# A nanobody against the strand and helices of toxin RelE4

The site on the bacterial toxin RelE4 posed a problem of mixed chemistry. A strand offered backbone groups for hydrogen bonding, while the helices and loop around it set aromatic and aliphatic side chains among charges of both signs. A nanobody had to accommodate all of these with its three binding loops, CDR1, CDR2 and CDR3.

Target sequence: MLIGAFMQNRPVRWLALALEDLHEIAAYLAEKDSDAGKQIAQCVWNAGQSLASMPSRGRAGRVAGTRELVLVDFPYFIAYRVVKSEVQILRVLHTARRYPQ

Starting nanobody: EVQLVESGGGLVQPGGSLRLSCAASGFSLSSAGIIHWVRRAPGKGEELVARILPFIGNTYYADSVKGRFTISADISKNTAYLQMNSLRVEDTAVYYCARSLEGYSGDNDLDYIDHWGQGTLVTVSS

Modelled complex:
């Protein structure tokens, strides 16, 4: 009972475009340094997964109804939204990239 | 055409080991896909056993198999593997290789599978 009262986990769904974003980041960085690129992509994946238990970790997003988790060690952010049944990862973008356009 | 072909099933005694292979064609394991091993025991539904994101190497295991099974991928051979150690009678099932193009951390990953292999039978019996 006490553990259940502290945690409310929702599944994290990486929509296809977000998974493609992650793949493109991993592939781009791997061309420069394969170990570093894979490691960064793993950190991004793990950060997104953490939203299952910490859905408010990101800040209010530029797009209404969304949130953004800015990654401290890397120039990427995760755009996501929280719905009743799940956390939906929408995009993984470079912080210098125009968004939503 | 996307295809997944499993092999390596068979009869093994409790405590034994098997290695399943999943040969992929029609796409590269280095792409943005997630590879799953799913099993169906007699009279039961599908159970996610393990999954891997081959392009970054992250894995997940069901509690029932943690510490005994290892999922891996060899990009150069375009093949995923399930190493099954310390097999038990309750591991008897048809094992399927499957792919999804969305990620999902919940117990119902199966809703997002777009391609299934044919399955390979693993029987654990004295």
């Amino acid at each position: 009972m006490l553990i259940g009262a502290f945690m409310q986990n929702r599944p994290v769904r990486w929509l296809a475009l977000a998974l493609e974003d992650l793949h493109e980041i991993a592939a781009y960085l791997a061309e420069k340094d394969s170990d570093a690129g894979k490691q960064i992509a793993q950190c991004v994946w793990n950060a997104g997964q953490s939203l299952a238990s910490m859905p408010s970790r990101g800040r209010a997003g530029r797009v209404a109804g969304t949130r953004e988790l800015v990654l401290v060690d890397f120039p990427y952010f995760i755009a996501y939204r929280v719905v009743k049944s799940e956390v939906q990862i929408l995009r993984v973008l470079h912080t210098a990239r125009r968004y939503p356009q | 055409e996307v295809q997944l072909v499993e092999s390596g099933g068979g009869l093994v005694q409790p405590g034994g080991s098997l290695r399943l292979s999943c040969a992929a064609s029609g796409f590269s394991l280095s792409s943005a896909g997630i590879i799953h091993w799913v099993r169906r025991a007699p009279g039961k539904g599908e159970e996610l056993v393990a999954r891997i994101l081959p392009f970054i190497g992250n894995t997940y295991y069901a509690d029932s198999v943690k510490g005994r099974f290892t999922i891996s991928a060899d990009i150069s051979k375009n093949t995923a593997y399930l190493q099954m150690n310390s097999l038990r009678v309750e591991d008897t099932a048809v094992y399927y290789c499957a792919r999804s193009l969305e990620g999902y951390s919940g117990d119902n990953d199966l809703d997002y599978i777009d391609h299934w292999g044919q399955g390979t039978l693993v029987t654990v019996s004295s």

All structures and effects described here came from computation, and none was measured experimentally. Residues are numbered sequentially along each chain, not by an antibody scheme. Each step mutated the working design, meaning the best design up to that point.

At the outset, the binder's CDR1 lay against target L19, E20 and H23, and CDR2 reached from target L22 and H23 to the helix bearing W45. CDR3 ran along the target strand at V12 to W14.

## The tryptophan patch and the strand edge

The first step, L53I/G103Y, was predicted to be advantageous. Binder position 53 rested on target W45 with either side chain. Y103 kept the glycine's backbone hydrogen bond to target W14, while adding packing against W14 and W45 and a hydrogen bond to Q49. Elsewhere, binder A32 gained contact with target L19, and binder I56 and N58 stopped packing against target Q42. Covering the tryptophans with a ring was the likely benefit, although neither mutation was tested alone. Both entered the working design.

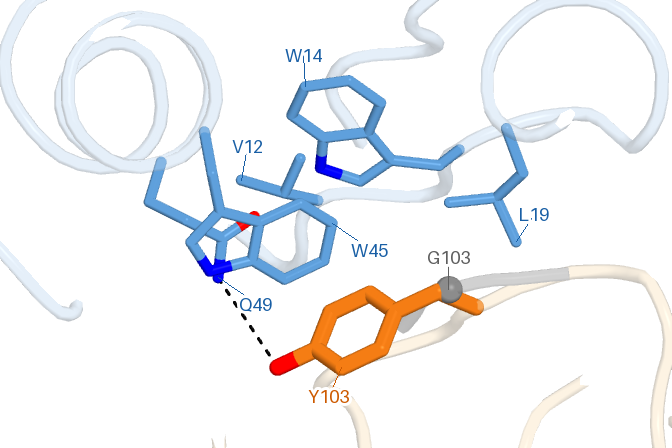
G103Y is shown near target W14, W45 and Q49, with the old side chain in gray, the new one in orange and target residues in blue. Each close-up shows one of several predicted models, with close polar atoms joined by dashes; the text goes by what most predictions agree on, which may be fewer bonds.

S30R/Y103V was computed to be unfavorable and was dropped. R30 made no lasting contact, whereas serine had formed a backbone hydrogen bond with target H23. V103 retained the backbone bond to target W14 and touched L19 and W45, but lost the W14 packing and the Q49 bond. Valine may have been too short to span the tryptophans, though the loss in CDR1 could also have mattered.

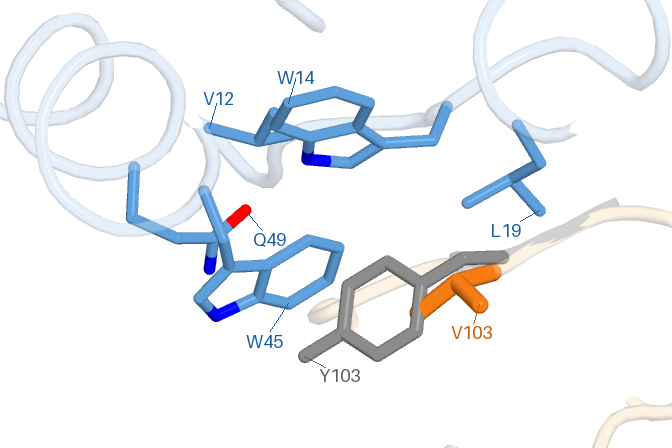
Y103V is shown among target W14, L19, W45 and Q49.

With I56K/S105W, predicted binding was far weaker, and the working design stayed unchanged. Binder I56 had rested on target W45 and made a backbone hydrogen bond with Q42, while S105 had been hydrogen-bonded to the backbone of target V12. The variant could not be placed reliably, so its contacts were unknown. A charge beside the tryptophan and a bulky ring at the strand edge were both plausible causes.

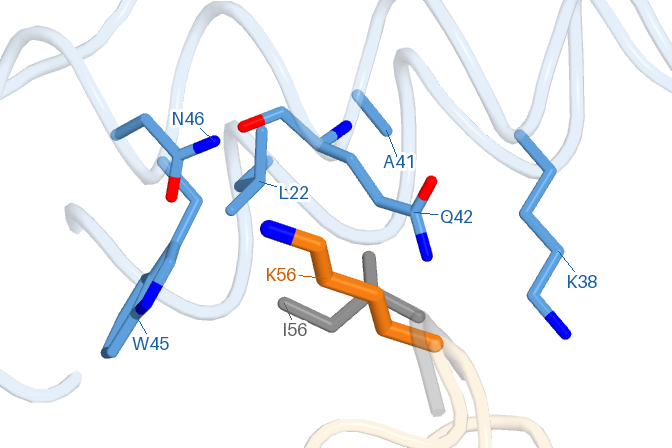
I56K is overlaid on the earlier design's pose, near target K38, Q42 and W45.

S105F alone was predicted to be severely damaging and was rejected. Phenylalanine preserved the backbone-to-backbone bond with target V12, but could not replace the bond made by the serine hydroxyl. This suggested that the strand edge favored a small polar side chain over added hydrophobic surface.

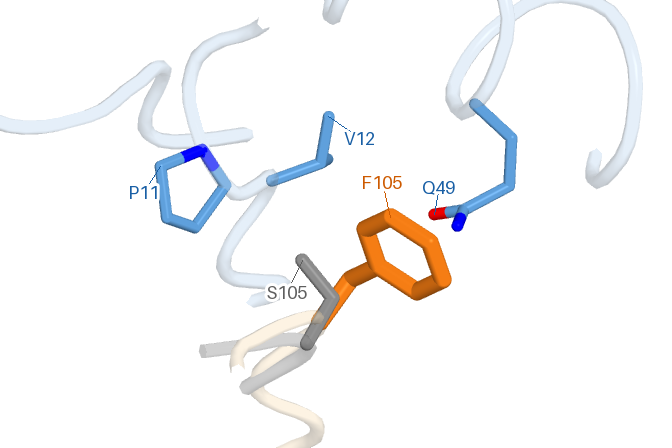
S105F is shown beside target P11, V12 and Q49.

## The helix at H23 and the CDR3 side chains

The predicted effect of A32Y/Y103E was strongly negative, and neither mutation was kept. Y32 touched target E20 and H23 but lost the alanine's contact with L19. E103 kept its backbone bond and still lay against target W14 and W45, without the bond to Q49, and binder Y112 came away from target R13. A carboxylate is costly to strip of water, which may explain why similar contacts with the tryptophans were not enough.

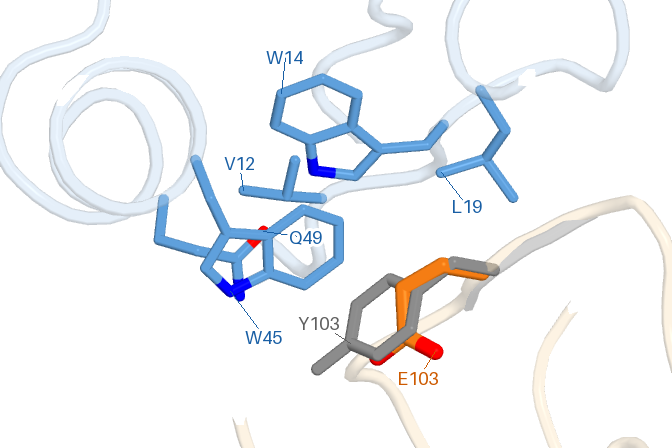
Y103E is shown with target W14, W45 and Q49.

A32Y/Y104K was predicted to be harmful and was also set aside. This time Y32 retained contact with target L19, E20 and H23. K104 lay along target P11 and R13, as the tyrosine had, and added a salt bridge to E86. The contacts did not explain the decline, but a new ion pair was evidently no guarantee of improvement.

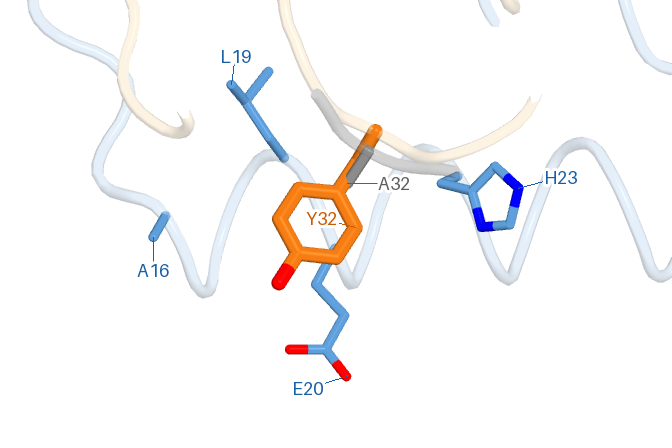
A32Y is shown against target L19, E20 and H23.

## From the loop at P11 to the adjoining helix

G106W was computed to be favorable and joined the working design. Glycine had only grazed target P11, whereas tryptophan lay against both R10 and P11. Binder Y103 also gained packing with target Q49, and S105 with target V12, although Y112 lost its packing with target R13. The broad indole probably suited the proline ring and the long arginine side chain.

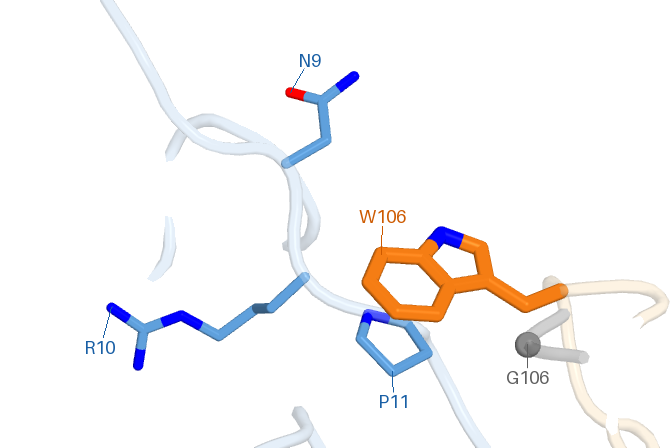
G106W is shown next to target N9, R10 and P11.

E102F/Y103H was predicted to be highly damaging and was discarded. Binder E102 had formed a salt bridge with target R13 and touched L15 and A16, while Y103 had covered the target's tryptophans. No dependable bound arrangement emerged for the variant. Removing the charge partner of R13, or putting a smaller, more polar ring at 103, could have been responsible.

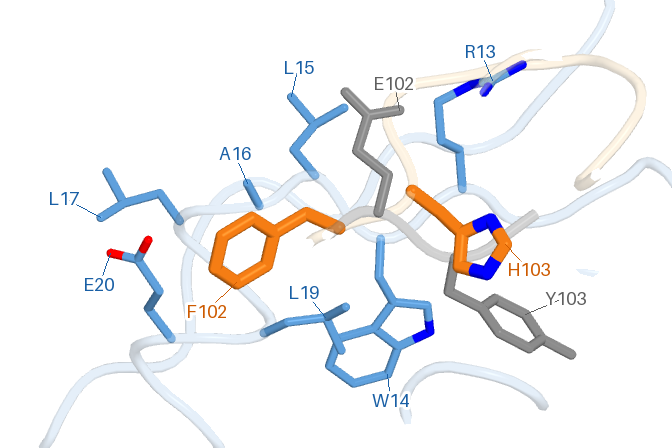
E102F/Y103H is superimposed on the earlier design's pose, with target R13, W14, L15 and A16.

Predicted binding was stronger with A32P/G33L, and both mutations were carried forward. P32 touched target L19, E20 and H23 just as alanine had, and position 33 had no persistent target contact before or after. Binder I34 even lost contact with target L19, and Y103 lost both its bond and its packing with target Q49. The contacts therefore did not account for the gain. Adding proline and removing glycine may have stiffened CDR1 in a useful shape.

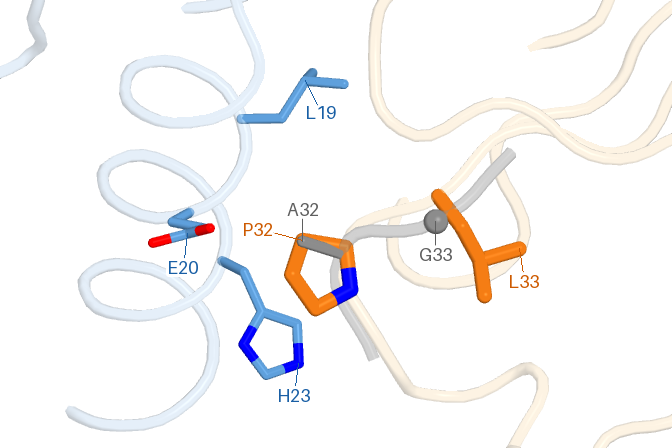
A32P/G33L is shown near target L19, E20 and H23.

## Along the strand and its flanks

Y103T/Y112R was computed to be very unfavorable and was not retained. T103 kept the backbone bond to target W14 and touched both tryptophans, though with a smaller side chain. Y112 had merely brushed target R13, and arginine now brought a like charge close to it. Binder S105 lost its side-chain bond and packing with target V12, and W106 lost contact with target R10. Repulsion and poorer coverage of the tryptophans may both have contributed.

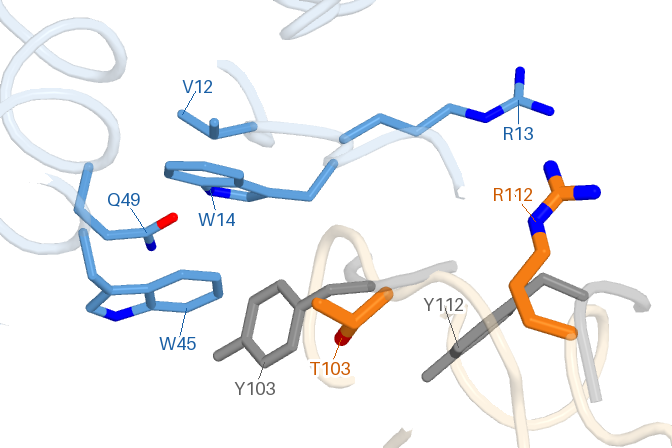
Y103T/Y112R is shown with target R13, W14 and W45.

For S105A the predicted effect was negative, so serine stayed. Alanine kept the backbone pairing with target V12 but lacked the hydroxyl bond, and its packing moved from V12 to P11. Binder W106 lost contact with target R10, while Y104 gained a hydrogen bond to target E86. Since even a small replacement carried a cost, the hydroxyl itself appeared to matter.

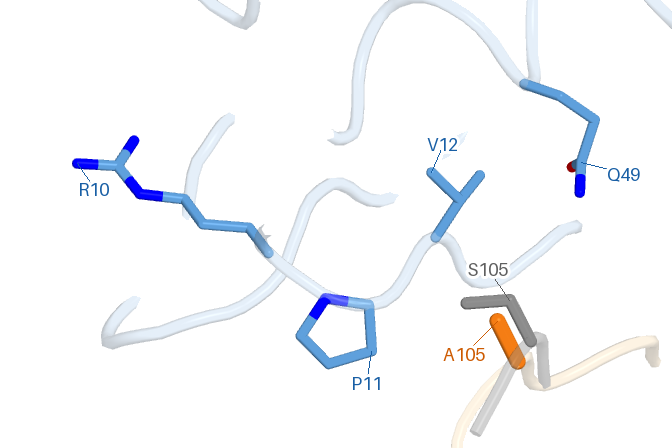
S105A is shown beside target R10, P11 and V12.

L101Y was predicted to be tolerated, with essentially no change, and the working design kept leucine. L101 had only skimmed target A16 and L19, and tyrosine did the same while also brushing L15. The position seemed too peripheral for this exchange to count.

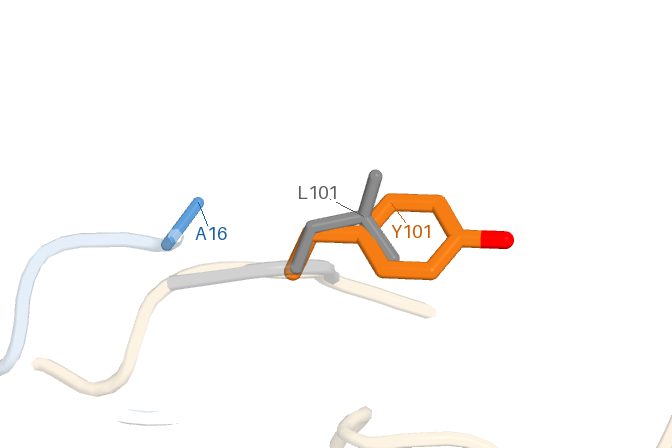
L101Y is shown near target A16.

## The helix at W45 and the end of the strand

I56D/W106L made predicted binding far weaker and was rejected. The variant had no trustworthy placement on the target. It exchanged the isoleucine resting on target W45 for a carboxylate, and the indole covering target R10 and P11 for a smaller group. Either change could have undermined the interface.

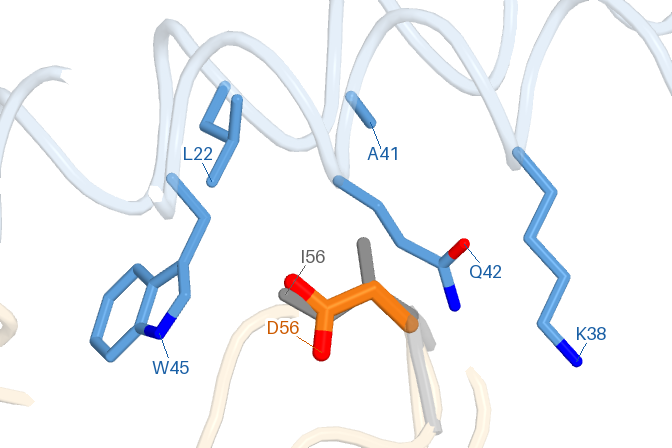
I56D is laid onto the earlier design's pose, near target A41, Q42 and W45.

I56D/Y112E was likewise predicted to be very harmful and was dropped. Glutamate at 112 might in principle have paired with target R13, which the tyrosine scarcely reached, but the binding geometry was again too uncertain to read. The shared I56D pointed to a charge beside target W45 as the problem, in keeping with the earlier I56K variant, although position 56 was never changed alone.

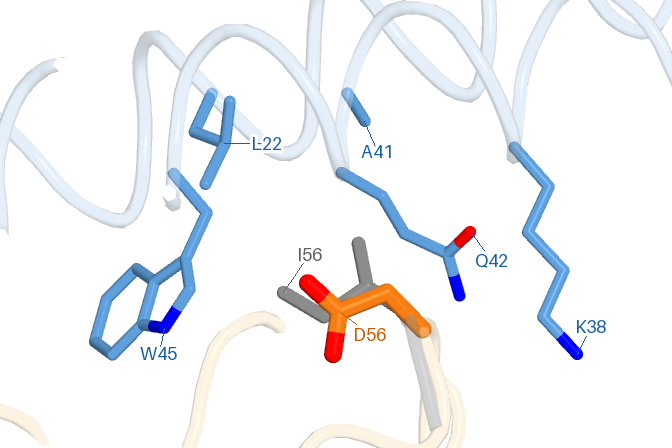
I56D is overlaid on the earlier design's pose, among target L22, K38, Q42 and W45.

Y104D/W106V was computed to be strongly unfavorable, leaving the working design as it was. D104 gave up the tyrosine's packing against target P11 and R13 and put a negative charge near E86. V106 reached target P11 but no longer R10, and binder S105 lost its packing with target V12. Smaller surfaces and charge repulsion probably acted together.

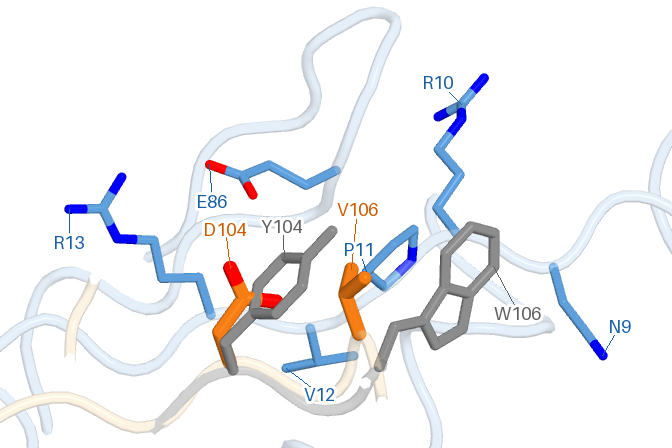
Y104D/W106V is shown with target R10, P11, R13 and E86.

S105L was predicted to be severely damaging and was not adopted. Leucine lost both the backbone and the side-chain hydrogen bonds to target V12, leaving only glancing contact with P11 and V12. Binder W106 lost contact with target R10, and a new bond from Y104 to target E86 did not compensate. Leucine and phenylalanine each cost more than alanine had, suggesting that bulk added to the penalty of losing the hydroxyl.

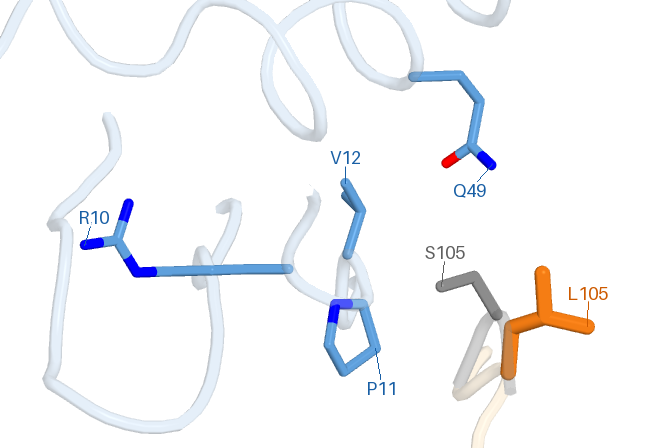
S105L is shown beside target R10, P11 and V12.

## The interface as a whole

The best design carried A32P/G33L/L53I/G103Y/G106W. Its predicted binding was far stronger than that of the starting nanobody, and its interface was modelled with confidence.

Final sequence: EVQLVESGGGLVQPGGSLRLSCAASGFSLSSPLIIHWVRRAPGKGEELVARIIPFIGNTYYADSVKGRFTISADISKNTAYLQMNSLRVEDTAVYYCARSLEYYSWDNDLDYIDHWGQGTLVTVSS

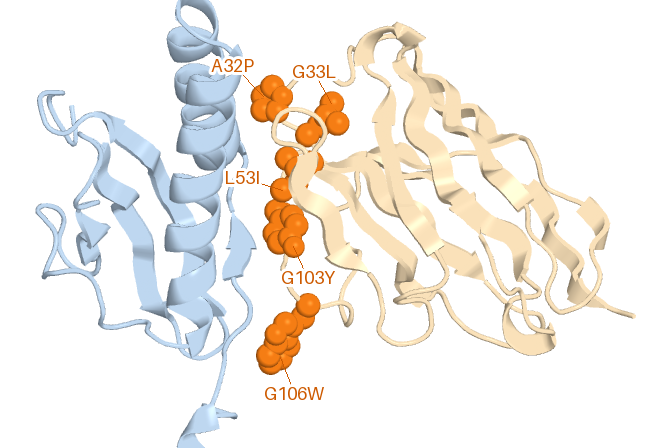
The whole final complex is shown with the target in pale blue, the binder in pale orange and the side chains that differ from the start as orange spheres.

The predictions favored a CDR3 that paired its backbone with target V12 and W14 and covered the surrounding surface with aromatic rings. Single mutations gave the clearest evidence, supporting a small hydroxyl-bearing serine at binder position 105 and a tryptophan at 106 over target R10 and P11. Paired mutations suggested, less directly, a tyrosine at 103 against target W14 and W45, another at 104 along target P11 and R13, and a glutamate at 102 to pair with that arginine.

On the helices, the favored binder had hydrophobic residues at 53 and 56 against target W45, and proline with leucine at 32 and 33, perhaps for loop shape. The predictions argued against bulk or loss of the hydroxyl at binder position 105. More tentatively, they disfavored charged residues at 56 or 103, smaller replacements for the CDR3 aromatics, and like charges near target R13 or E86.